The target is a glutaredoxin family protein from Actinomycetota.

Target sequence: MPVTLMLLTRKECHLCEQARQAMQRVGHAVGVSWWERDVDTDAELSYEYGDRVPVVLLRGVEHSFWRVDEARLIADLGG

Starting nanobody, numbered sequentially along the chain: QVQLQESGGGSVQAGGSLRLSCVASGSTSRINEMDWYRQAPGKQRELVAGIIGDYITFYGDFVKGRFTISRDNAKNTVYLQMDSLKPEDTAVYYCAAIAARDYRDYSDYWGHGTQVTVSS

In silico complex, binder last:
């Protein structure tokens, strides 16, 4: 089964660009696709996650916030 | 321990609509993500849409706004509303669920699939 890897972000977010670059590196290293969702497209997303973006979800569970833990994420993806 | 049953498939003309349903039963309390996949003959199974919890949705690139995933308040049923259907959408559609204690302790479950056929 393909793994679901998601990055929650916001527009005009300095840390979010660094997180996108990190997700690109992880996705390339382990051969997985990932998704991005802007938290401001949904009031519940903004309420739950807005103060902690960028947030990484792995298999629907929070893996990290503000910074991508690339080494741990690669390990958890089997890379 | 989780059983998934899809319904709502069938035949429709191009431009038409179908609504797929997936009911989860069994040990459903740890399900934190439900997804729709599809597989056409000779192709690999591909993600159509997913929903994490009640509200975090995501879609395969080919969907382009034509499909909407949703979940009822009981959280045991997910739907896929498919609009503006094209012959290229012809496939068996599978429901999948991820039950996770954490990102390293998880199980995934699959339904048996429901056929969608879109005629030109």
């Amino acid at each position: 089964m393909p793994v679901t890897l998601m990055l929650l972000t916001r527009k005009e977010c300095h840390l979010c660009e660094q997180a996108r670059q990190a997700m690109q590196r992880v996705g390339h290293a382990v051969g997985v696709s990932w998704w991005e969702r802007d938290v401001d497209t949904d009031a519940e997303l903004s309420y739950e996650y807005g103060d902690r973006v960028p947030v990484v979800l792995l298999r629907g569970v929070e893996h990290s916030f503000w910074r991508v833990d690339e080494a741990r994420l690669i390990a958890d993806l089997g890379g | 321990q989780v059983q998934l049953q899809e319904s709502g498939g069938g035949s429709v003309q191009a431009g038409g609509s179908l609504r797929l349903s997936c009911v989860a039963s069994g040990s459903t309390s740890r399900i934190n993500e439900m997804d729709w996949y599809r597989q056409a003959p000779g192709k690999q199974r591909e993600l159509v849409a997913g929903i994490i919890g009640d509200y975090i949705t995501f879609y395969g690139d080919f969907v382009k706004g034509r499909f909407t995933i949703s979940r009822d308040n009981a959280k045991n049923t997910v739907y896929l509303q498919m609009d503006s259907l094209k012959p290229e959408d012809t496939a068996v559609y599978y429901c999948a669920a991820i039950a996770a204690r954490d990102y390293r302790d998880y199980s995934d479950y699959w339904g048996h699939g429901t056929q969608v056929t879109v005629s030109s």

All structures and outcomes here are model predictions, and none comes from an experiment.

## Trial 1: Y59H

Judge the Y59H variant in the binder's CDR2: does binding drop?

Prediction: No, it holds steady. Tyrosine uses its backbone to hydrogen-bond with target W35, while histidine only grazes that residue, so the bond seems dispensable here. The starting sequence remains the working design.

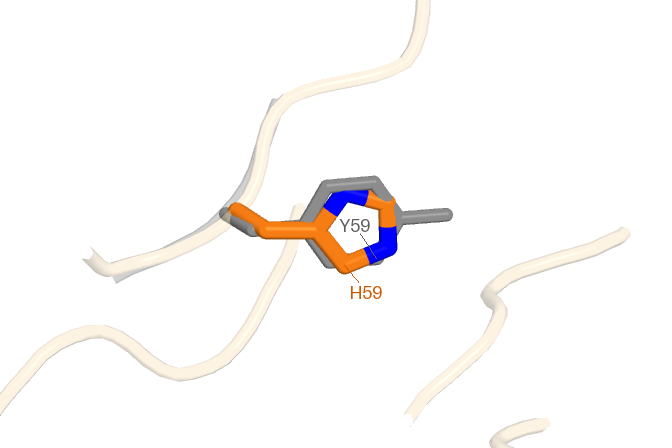
Y59H, with the old side chain gray and the new one orange; target residues, blue in other close-ups, are too distant to draw. Dashes in these pictures mark polar contacts in a single prediction; the discussion ignores those that don't recur across predictions.

## Trial 2: Y106T

Is the effect of Y106T, in CDR3, on affinity positive, negative, or null?

Prediction: Null. Like tyrosine, threonine rests against target R59 and hydrogen-bonds to it, suggesting that a small polar side chain is enough. Binder I52 gains contact with target L57, while binder N32 loses its bond to the target R59 backbone. The edit is not kept.

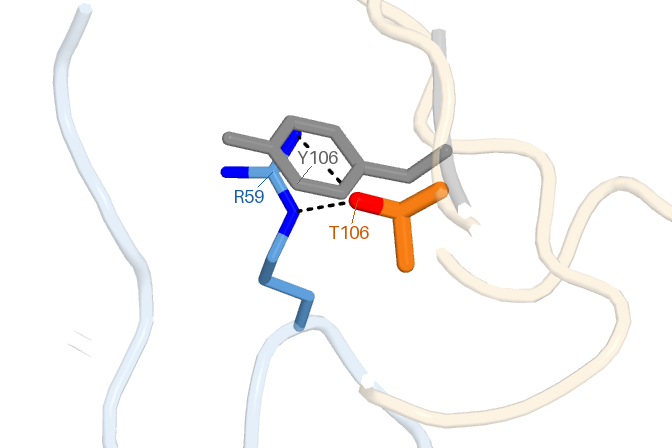
Y106T beside target R59.

## Trial 3: Y106R

Does Y106R, at the same position, favour binding or disfavour it?

Prediction: Disfavours it. The variant cannot be placed reliably on the target, so its contacts are unknown. Unlike tyrosine and threonine, arginine is positively charged and may repel target R59. Tyrosine stays.

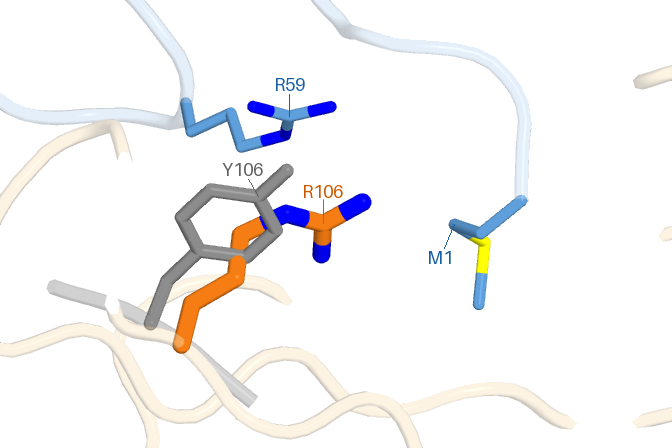
Y106R with target M1 and R59.

## Trial 4: I56F

Does the I56F variant in CDR2 lose affinity for the target?

Prediction: Yes, affinity is lost. Isoleucine nestles against target L45 and Y49. Phenylalanine is also hydrophobic, but its rigid ring may be too bulky for that space, although the variant's placement is too uncertain to tell. Isoleucine stays.

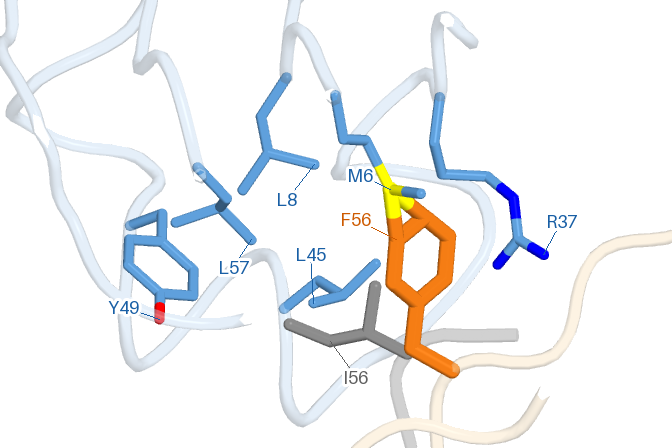
I56F among target M6, L8, L45, Y49 and L57.

## Trial 5: R104Y

Judge R104Y in CDR3: does binding weaken?

Prediction: No, it stays about level. Arginine lies against target D76, whereas tyrosine finds no lasting partner, so that contact probably contributes little. The working design is unchanged.

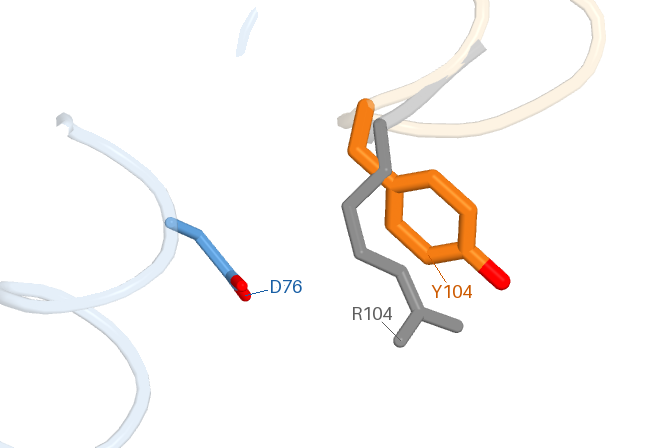
R104Y with target D76.

## Trial 6: R30G and Y103Q

Is the joint effect of R30G in CDR1 and Y103Q in CDR3 positive, negative, or null?

Prediction: Positive. Binder position 30 has no stable target contact before or after. At 103, tyrosine lies against target L58, H63 and D76, hydrogen-bonding to R72 and, through its own backbone, to R59. Glutamine keeps the target L58 and D76 contacts and bonds to R59 and the L58 backbone. Binder R104 loses touch with target D76.

A flexible amide may suit this polar site, but neither edit is tested alone, so neither can take the credit. Both enter the working design.

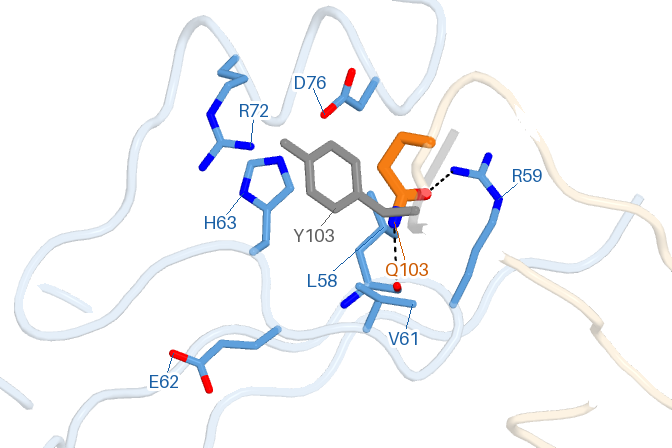
Y103Q among target L58, R59, H63, R72 and D76.

## Trial 7: T57K and I98Y

Do T57K in CDR2 and I98Y in CDR3 together favour binding or disfavour it?

Prediction: They disfavour it. Position 57 goes from brushing target R37 to bonding with it through the binder backbone, and position 98 trades a faint contact with target R59 for one with P2. Binder E33 gains a hydrogen bond to the target G60 backbone, but binder N32 loses its bonds to the target R59 and G60 backbone, and binder Y59 its bond to target W35. These losses may outweigh the gains, though neither edit can be singled out. Both are dropped.

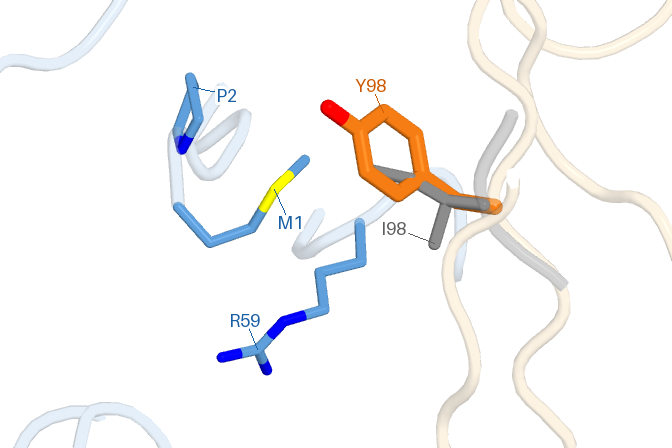
I98Y with target M1, P2 and R59.

## Trial 8: A100E

Does the A100E variant in CDR3 lose affinity?

Prediction: Yes, by a large margin. Alanine only skims target R59 and V61, and the glutamate variant has no dependable bound arrangement. Despite the positive charge nearby, there may be too little room for a longer, charged side chain. Alanine stays.

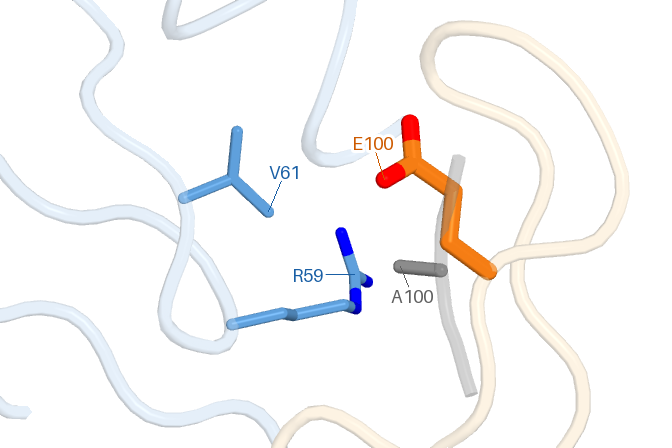
A100E near target R59 and V61.

## Trial 9: Y55R

Judge the Y55R variant in CDR2: does binding drop?

Prediction: No, it climbs. Arginine retains tyrosine's contacts with target E44 and L45, adds a salt bridge to D42, and hydrogen-bonds through its backbone to target R37. A positive charge plausibly suits this acidic patch. Binder I52 and I56 also gain contacts with target M6 and L8, respectively. Y55R joins the working design.

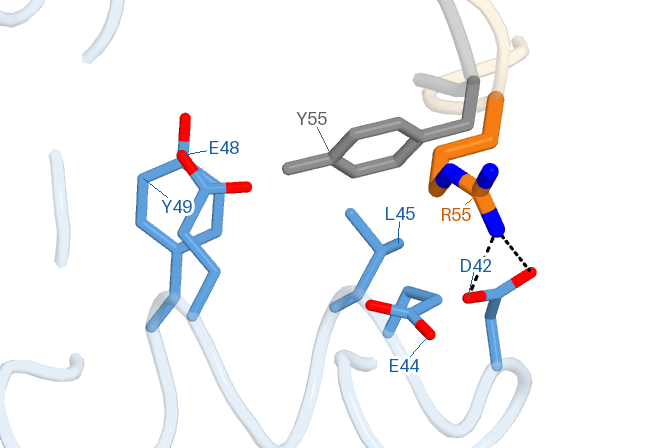
Y55R with target D42, E44, L45, E48 and Y49.

## Trial 10: Y59H again

In the current working design, is the effect of Y59H positive, negative, or null?

Prediction: Null. This time histidine preserves the hydrogen bond to target W35. That bond comes from the binder backbone, which may explain why either ring serves. The edit is set aside.

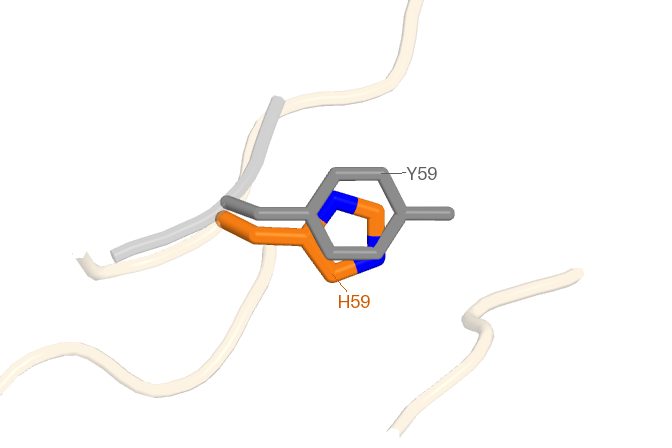
Y59H, with no target residue near enough to draw.

## Trial 11: F58I

Does F58I in CDR2 favour binding or disfavour it?

Prediction: Strongly disfavours it. Phenylalanine spans target T4, M6 and W35, while isoleucine reaches only M6 and W35. Binder R55 also loses its bond to target R37, and binder N32 and D108 part from target G60 and M1. A new contact between binder I98 and target P2 and a salt bridge between binder R104 and target D76 do not compensate. The broad ring probably seats the binder on these strands, and it stays.

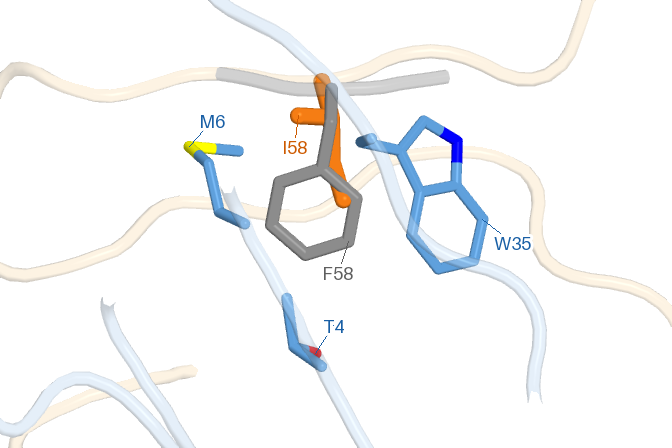
F58I against target T4, M6 and W35.

## Trial 12: D108P

Does the D108P variant in CDR3 lose affinity?

Prediction: Yes, affinity falls. Aspartate touches target M1, and proline touches both M1 and P2, so the contacts do not explain the loss. Proline may constrain the loop unfavourably. The edit is discarded.

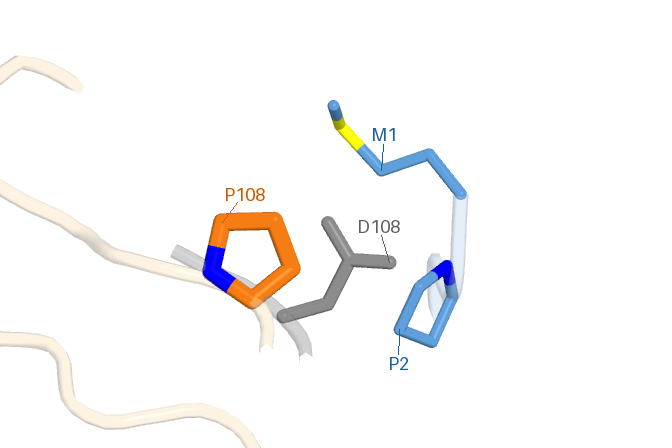
D108P beside target M1 and P2.

## Trial 13: I98V

Judge I98V in CDR3: does binding weaken?

Prediction: No, it strengthens. Isoleucine leans on target R59, whereas valine, a carbon smaller, settles against target M1. Methionine may be the more suitable partner for a compact hydrophobic side chain. I98V is carried forward.

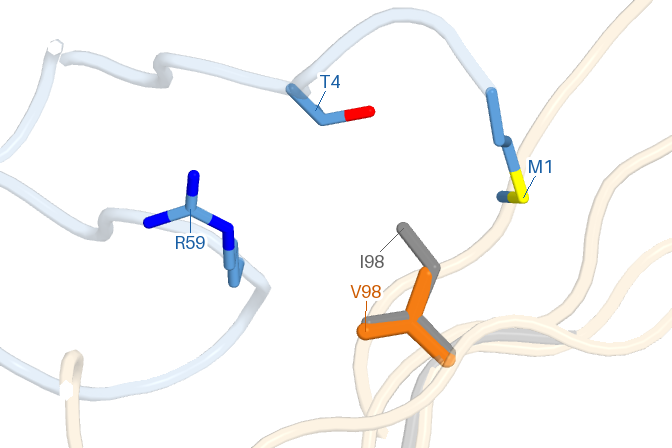
I98V with target M1, T4 and R59.

## Trial 14: N32T

Is the effect of N32T, in CDR1, on affinity positive, negative, or null?

Prediction: Positive. At this stage asparagine simply rests against target G60. Threonine keeps that contact and adds a hydrogen bond to the target R59 backbone, perhaps because its shorter polar side chain fits this loop better. Binder Y37 also reaches target M1. N32T joins the working design.

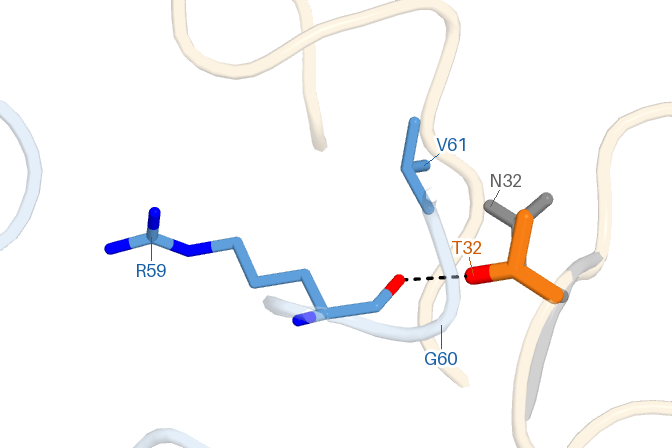
N32T beside target R59, G60 and V61.

## Trial 15: A96V

Does A96V in CDR3 favour binding or disfavour it?

Prediction: Disfavours it. Alanine sits against target M1, while valine merely brushes P2. Binder Y37 and V98 also lose target M1, and binder I56 loses target Y49. The added bulk may crowd the methionine out. Alanine stays.

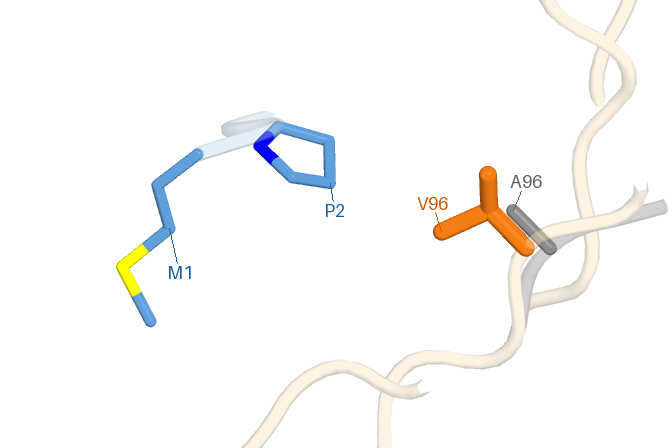
A96V near target M1 and P2.

## Trial 16: Q103V

Does the Q103V variant in CDR3 lose affinity?

Prediction: No, affinity is preserved. Valine gives up glutamine's bond to the target L58 backbone but still touches L58 and D76, adds target V61 and H63, and bonds to R59 through its own backbone. Wider packing may offset the lost polar contact. The working design keeps glutamine.

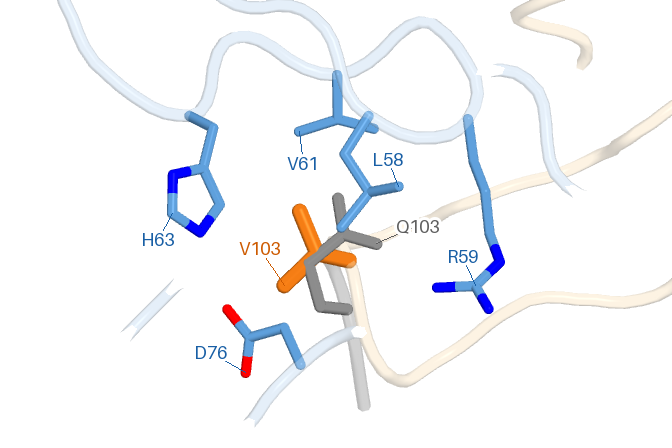
Q103V among target L58, R59, V61, H63 and D76.

## Trial 17: R101Q

Judge the R101Q variant in CDR3: does binding drop?

Prediction: No, it holds steady. Both side chains make only glancing contact with target V61, so the charge seems unimportant. Binder Y37 loses contact with target M1 at no evident cost. The edit is not kept.

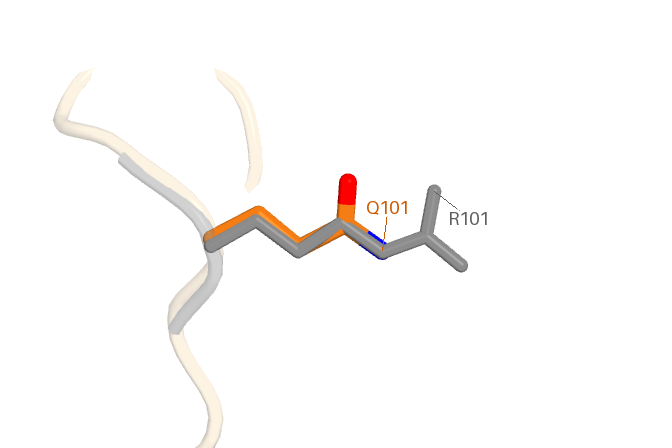
R101Q, with no target residue close enough to show.

## What the predictions favour

The best design combines R30G, N32T, Y55R, I98V and Y103Q. It is predicted to bind far better than the starting nanobody, with a confidently modelled interface.

Final sequence: QVQLQESGGGSVQAGGSLRLSCVASGSTSGITEMDWYRQAPGKQRELVAGIIGDRITFYGDFVKGRFTISRDNAKNTVYLQMDSLKPEDTAVYYCAAVAARDQRDYSDYWGHGTQVTVSS

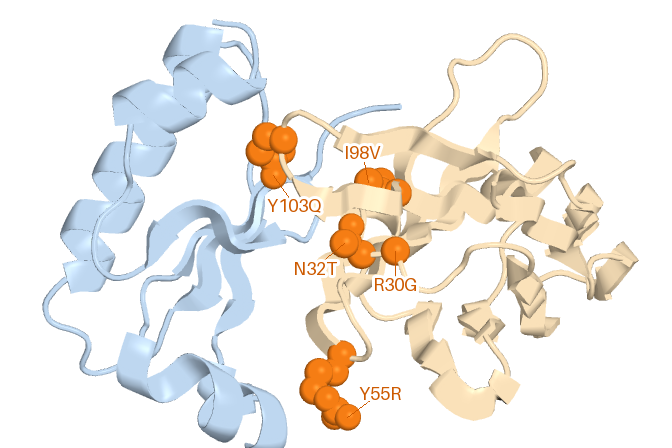
The final complex, with the target pale blue, the binder pale orange and the side chains that differ from the start as orange spheres.

The predictions favour a hydrophobic centre in CDR2, with an aromatic ring at binder 58 over target T4, M6 and W35, and isoleucine at 56 against target M6, L8, L45 and Y49. Beside it, they favour arginine at 55 facing the acidic target residues D42 and E44.

Around target L58, R59 and G60, neutral hydrogen-bonding side chains fare well: threonine at binder 32, tyrosine or threonine at 106, and glutamine at 103, where valine also serves. Target M1 appears best met by small hydrophobic residues, alanine at binder 96 and valine at 98. Binder positions 59, 101 and 104 tolerate the replacements tried.

The predictions argue most strongly against trading the binder's ring at 58 for isoleucine or placing glutamate at 100. They also disfavour extra bulk at 56 or 96, arginine at 106 and proline at 108.